# Editing a nanobody against a blue copper domain protein

Target, a blue (type 1) copper domain-containing protein, possibly one domain of it: MRRRDFLASVGGTAVAVSVAGCSSSGGTGTSENEYDIGMSTSAFRPAEFAVAPGTTVVWRNTSGTAHTVTAYDDQIPDSADFFASGDFDSTEAASDAWLQNRGGAIEGGATYEHTFTVPGTYEYFCVPHEGAGMVGTIEVTENATRTPKDPGTDTDGTAIGTE

Starting nanobody (VHH): QVQLQESGGGLVQPGGSLRLSCAASGSIFSLLLMGWYRQTPGNQRELVATIKVSGIKKYADSLKGRFTISRENAENTVYLQMNSLKPEDTAIYYCKYIYTDRSATLYEYWGQGTQVTVSS

In silico complex, binder last:
Amino acid sequence: MRRRDFLASVGGTAVAVSVAGCSSSGGTGTSENEYDIGMSTSAFRPAEFAVAPGTTVVWRNTSGTAHTVTAYDDQIPDSADFFASGDFDSTEAASDAWLQNRGGAIEGGATYEHTFTVPGTYEYFCVPHEGAGMVGTIEVTENATRTPKDPGTDTDGTAIGTE
Amino acid sequence: QVQLQESGGGLVQPGGSLRLSCAASGSIFSLLLMGWYRQTPGNQRELVATIKVSGIKKYADSLKGRFTISRENAENTVYLQMNSLKPEDTAIYYCKYIYTDRSATLYEYWGQGTQVTVSS
Repeated sequence: MRRRDFLASVGGTAVAVSVAGCSSSGGTGTSENEYDIGMSTSAFRPAEFAVAPGTTVVWRNTSGTAHTVTAYDDQIPDSADFFASGDFDSTEAASDAWLQNRGGAIEGGATYEHTFTVPGTYEYFCVPHEGAGMVGTIEVTENATRTPKDPGTDTDGTAIGTE
Repeated sequence: QVQLQESGGGLVQPGGSLRLSCAASGSIFSLLLMGWYRQTPGNQRELVATIKVSGIKKYADSLKGRFTISRENAENTVYLQMNSLKPEDTAIYYCKYIYTDRSATLYEYWGQGTQVTVSS
């Protein structure tokens, strides 16, 4: 079965759809080549991602350059756990660790995971590429299923409406 | 290549204020940190303040409350507002920029320094 042809043949093969559903239920990021968010040269893909509470999100570095996943500790729900690759306790600690010795590095092909339990909006970034706009958003809502947000929502600094 | 231009140093009386600025020219792919350090003769360069692109600020403990670091939102310019200046603040003040290229390689650049003199 060809990976790229799977999408084109999904309409013709109903059994494959049900198997894919079972495979994705784990959400732990340990399945072969499964991940939720890719890290390209300077972007999270998708930049916006929605999940239900209790979901483990998997990032994979799909590029040849090192990245981090680092929460903005003032841009996550008040009761939520902080998260950073390298398991640092704050945005400052994670950023300092990168500047000092590349702390938190996710090398090409490697993964990072975090389980989201508190509903709300989580903003995060890549330390070395924040200045190039490498930022992302996780929406944790009771009704969500591992789906990217619509293209009309942009984490790169363009607001759709006014506040 | 990145070049740093410092300005705003000079002579001031105790209790006075100065505002230092540092602007970068050249191409920067991903700016991470801008900051100010100072050096007195015979001593190592010491932290004054830094600001990360994320907005995180850090100050030397002894200077918190008197000095404020800020940046221009759309420019590669960093400022140091220095208030309630004391003779012990007399030093050469250096700006520093840290940035990365597409390969996440870090580059650290220093300005030439600007003299701040607080006469007693």

The site combined target loops around T41, T65 and P128–H129 with helical residues, including E92, D96, W98, L99 and E130–A132. The nanobody's CDR1 lay against L99 and the P128–A132 stretch, CDR2 met the acidic residues, and CDR3 reached from T41 and T65 to W98 and L99.

All structures and binding outcomes here were computed, not measured. Numbering is sequential along each chain and follows no antibody scheme.

## 1. S30P and R102K

The mutant carrying S30P and R102K was predicted to bind far worse than the start. Binder S30 had hydrogen-bonded to the backbone of target P128, G131 and A132, while binder R102 lay against target T41. The mutant could not be placed reliably. Proline's rigid ring may have distorted CDR1, but the two edits were not separated.

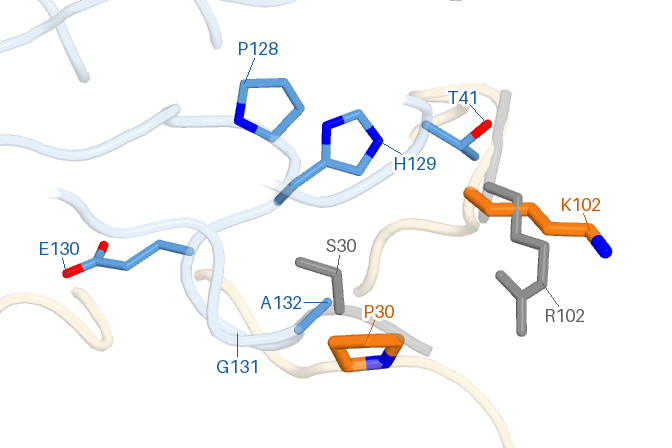
S30P and R102K near target T41 and P128–A132, with old side chains gray, new ones orange and target residues blue. Dashes in these pictures mark polar contacts in a single prediction; the description keeps to bonds found in a majority of the models.

## 2. I98E

I98E made the starting design a poorer predicted binder. This CDR3 isoleucine had rested against target L99, which glutamate only grazed. A charged group probably made a poor partner for that hydrophobic side chain.

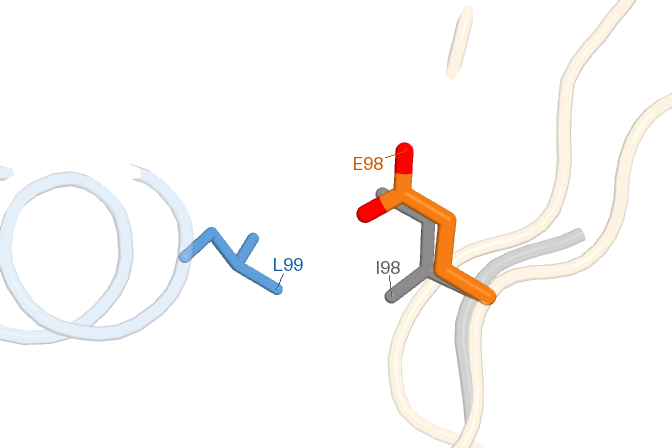
I98E beside target L99.

## 3. L32I

With L32I, the nanobody was predicted to bind better, and it became the running best. Both isomers packed from CDR1 against target L99 and P128. Isoleucine branches closer to the backbone and may have fitted more comfortably, but the contacts did not explain the gain.

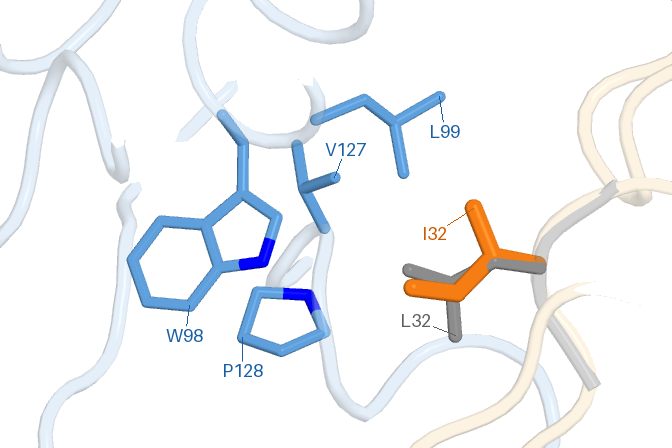
L32I with target W98, L99, V127 and P128.

## 4. F29T

The F29T mutant was expected to be a weaker binder than the running best. The phenylalanine in CDR1 had contacted target S42, H129 and A132, whereas threonine just brushed A132. The shorter side chain apparently could not cover the same surface.

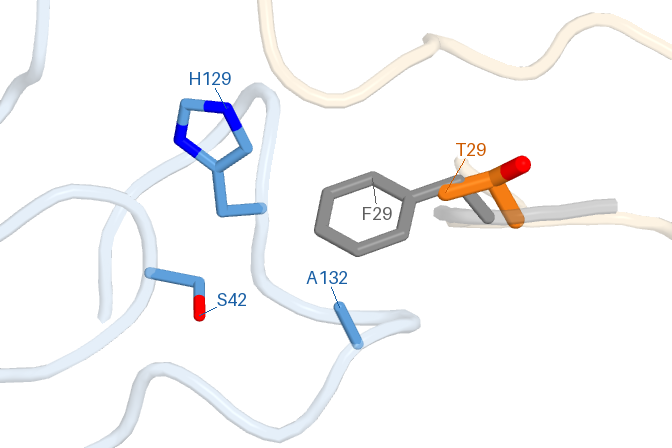
F29T with target S42, H129 and A132.

## 5. S30T and S103L

Together, S30T and S103L left the nanobody far less likely to bind, by the model. Binder S30 had nestled against target H129, G131 and A132, and the backbone of binder S103 had hydrogen-bonded to target T65. No dependable complex emerged. Threonine keeps a hydroxyl, so its extra methyl may have caused crowding, although the leucine could also have been responsible.

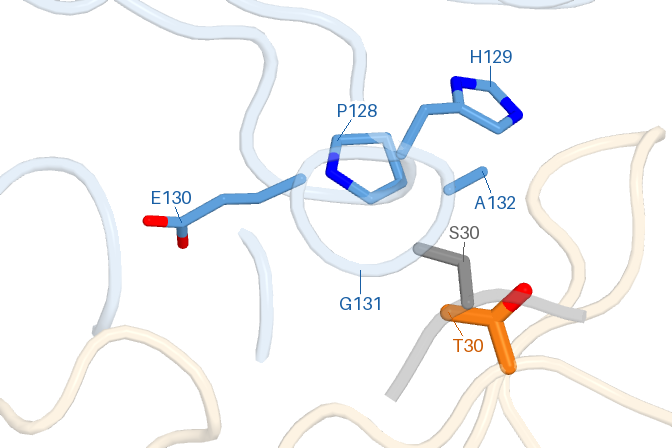
S30T beside target P128–A132.

## 6. I56T

I56T gave a far poorer predicted binder. In CDR2, I56 had leaned on target T91 and E92, while threonine held no lasting contact. Binder K52 also left target S95, and binder S54 and R102 lost backbone hydrogen bonds to target E130 and H129, respectively. These scattered losses suggested that isoleucine's nonpolar bulk helped seat the wider interface.

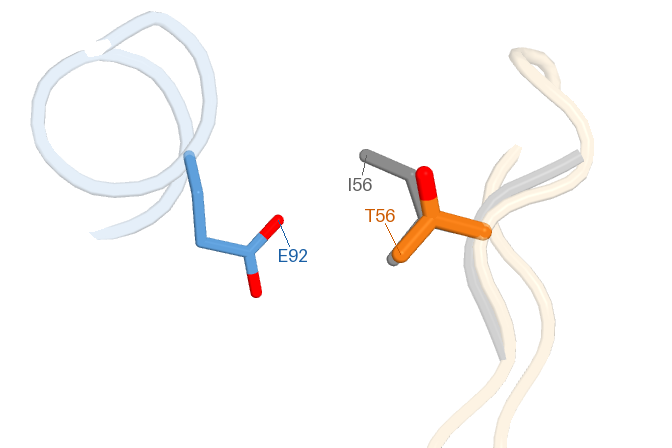
I56T near target E92, with the old binder laid onto the new pose.

## 7. V53L and L106M

The mutant combining V53L and L106M was expected to be a stronger binder, and both edits joined L32I in the running best. Binder L53 kept valine's contact with target E130. Binder M106 reached target W98 as well as L99, and binder S54 gained a contact with target Y72. Flexible methionine often fits well against aromatic rings, which may have helped, but neither edit was tested alone.

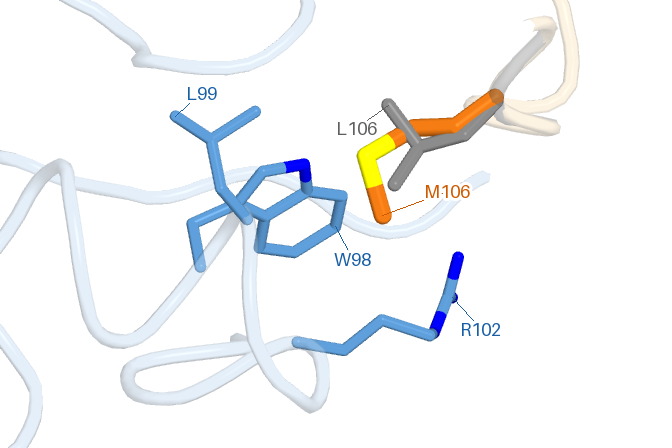
L106M with target W98, L99 and R102.

## 8. S30D and R102I

With S30D and R102I, the design was predicted to bind far worse. Aspartate retained only target A132 among serine's partners, and contacts elsewhere disappeared, including that of binder F29 with A132. Binder I102 preserved arginine's packing against target T41 and its backbone hydrogen bonds to T65 and H129. The larger, charged residue at position 30 was therefore the likelier cause.

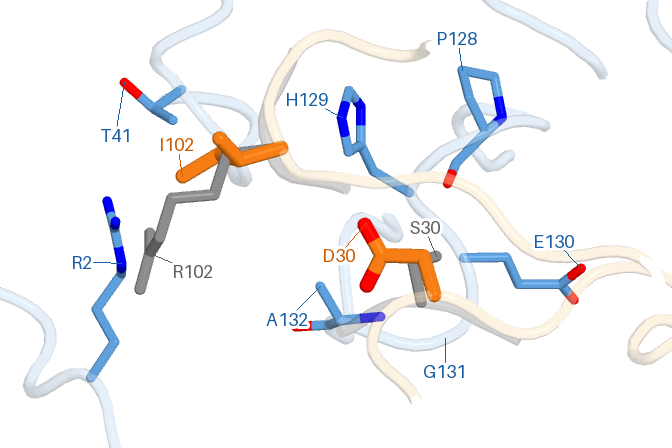
S30D and R102I with target R2, T41 and P128–A132.

## 9. T100S and R102I

Pairing T100S with R102I produced a better predicted binder, and both edits were carried forward. Binder S100 still touched target P128 but lacked threonine's hydrogen bond to its backbone, and binder S54 lost its bond to target E130. Binder I102 again kept arginine's contacts, suggesting that they needed no positive charge. The contacts did not account for the improvement, although the result cast further suspicion on S30D in mutant 8.

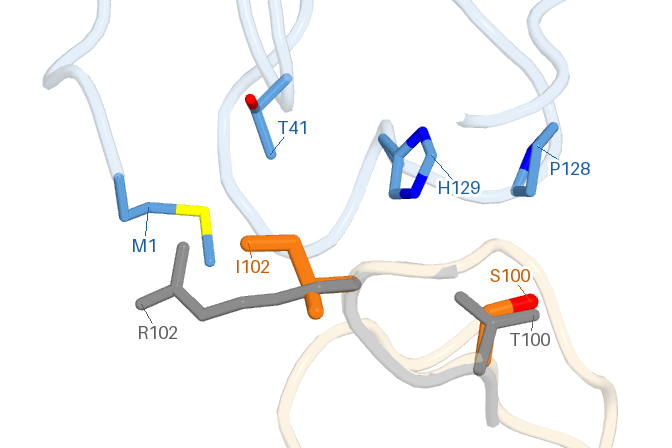
R102I and T100S with target M1, T41, P128 and H129.

## 10. S30A

The S30A mutant was predicted to bind about as well as the running best, which kept serine. Alanine gave up the hydrogen bonds to the target backbone yet sat against target H129, G131 and A132. Alongside the proline, threonine and aspartate mutants, this suggested that small size mattered more here than the hydroxyl.

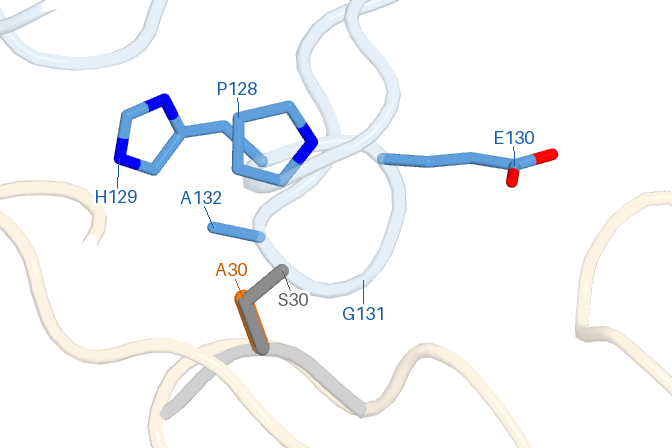
S30A beside target P128–A132.

## 11. F29S and I56F

F29S with I56F made binding less likely, by the model. Binder S29 only skimmed target G131 and A132, where phenylalanine had packed against A132. Binder F56 kept target E92 but lost T91. The first change echoed F29T, and the flat ring at 56 may have fitted less well than isoleucine, so either could have contributed.

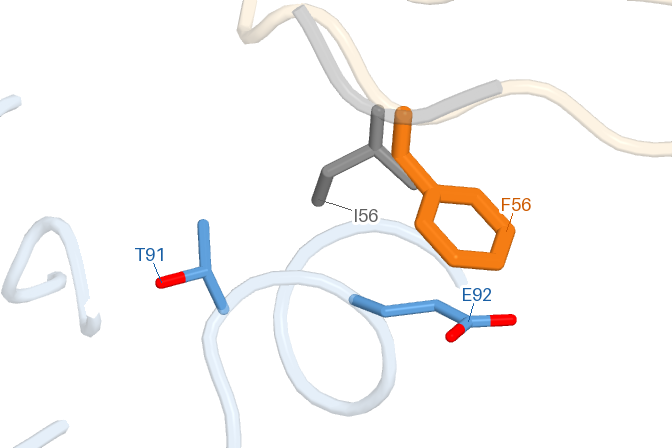
I56F with target T91 and E92.

## 12. A104N and T105P

The A104N and T105P mutant was expected to be a weaker binder. Binder A104 had tucked against target A66, W98 and P128, its backbone bonding to target T65 and R102. Asparagine held none of these contacts, and binder I102 also lost its bond to T65. Proline touched target W98, whereas binder T105 had had no stable partner. Either added bulk at 104 or proline's constrained backbone may have shifted CDR3.

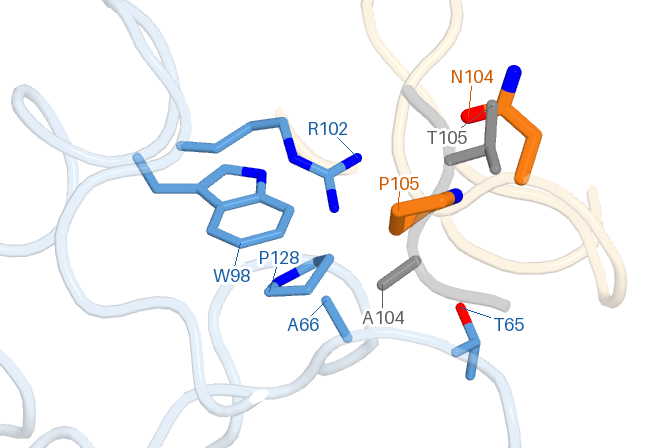
A104N and T105P near target T65, A66, W98, R102 and P128, with the old binder laid onto the new pose.

## 13. L53P and S100I

L53P and S100I yielded a far poorer predicted binder. Both kept their partners, with binder P53 adding target G131 and binder I100 adding target H129. However, binder S30 stopped packing against those same residues, and binder D101 lost its backbone bond to H129. The new side chains may have displaced more useful contacts.

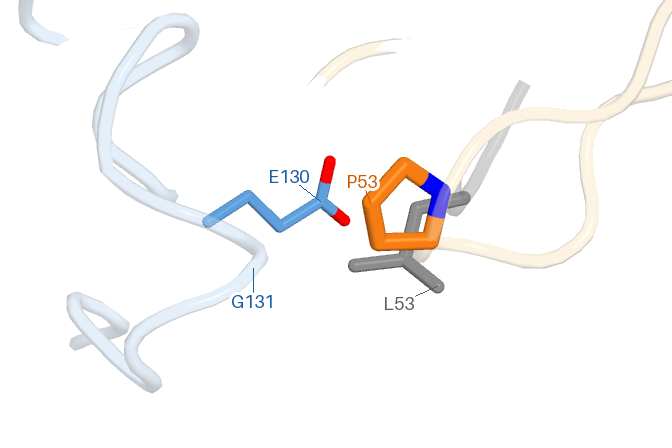
L53P with target E130 and G131.

## 14. S100N and A104R

By the model, the mutant with S100N and A104R was far less likely to bind. The nanobody adopted a different pose: residue 100 lost target P128, and residue 104 left its former partners for target G131. Arginine was plausibly too large for alanine's niche, though the asparagine's share was unknown.

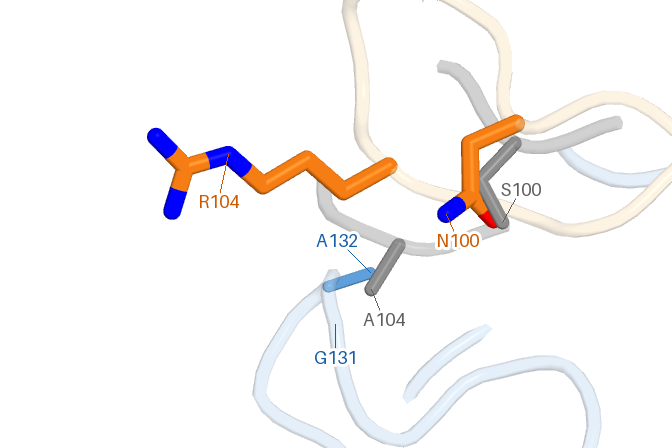
A104R and S100N near target G131 and A132, with the old binder laid onto the new pose.

## 15. I32L and K52T

Combining the reversal I32L with K52T left predicted binding about unchanged, and neither edit was kept. Binder L32 touched target P128 as well as L99. Threonine lost lysine's packing against target S95 and its salt bridge to D96, but binder K58 formed salt bridges with target E92 and D96. Binder D101 and A104 lost backbone bonds to target H129 and T65, respectively. One lysine may have compensated for the other.

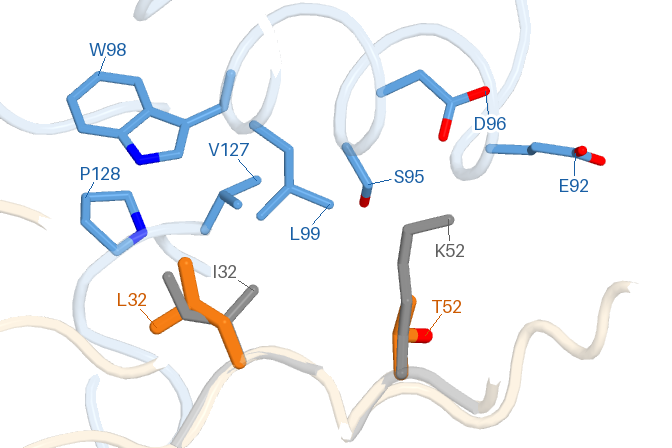
I32L and K52T with target E92, S95, D96, L99 and P128.

## The overall best design

Mutant 9, carrying L32I, V53L, T100S, R102I and L106M, was the overall best. It was predicted to bind far better than the start, with a confidently modelled interface.

Final sequence: QVQLQESGGGLVQPGGSLRLSCAASGSIFSLILMGWYRQTPGNQRELVATIKLSGIKKYADSLKGRFTISRENAENTVYLQMNSLKPEDTAIYYCKYIYSDISATMYEYWGQGTQVTVSS

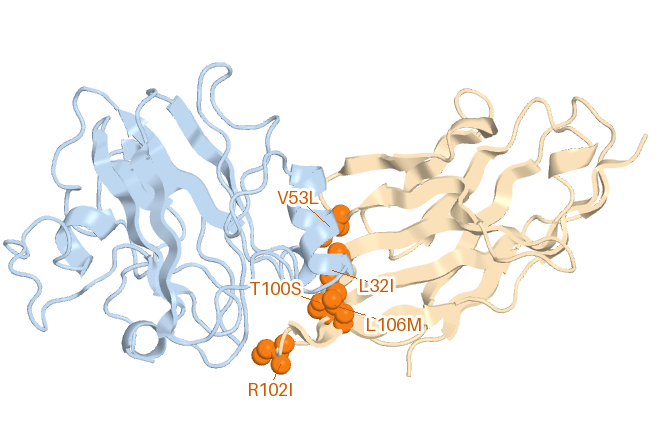
The final complex, with the target pale blue, the binder pale orange and side chains differing from the start as orange spheres.

## What this target wants from a binder

The predictions favored hydrophobic cover for target W98 and L99, supplied by binder I32, I98 and M106. They also favored phenylalanine at binder position 29, against target A132, and isoleucine at 56, against target T91 and E92.

Near target P128, they favored small binder residues: serine or alanine at 30, serine at 100 and alanine at 104, although much of that evidence came from paired edits. The backbone of CDR3 residues 101–104 bonded to target T65 and H129, and position 102 accepted isoleucine. In CDR2, leucine suited position 53, and a lysine within reach of target D96 appeared useful.

The edits to avoid, by these predictions, were smaller polar residues at 29 or 56, an acid at 98 and, less certainly, added bulk at 30, 100 or 104 or proline in the binding loops.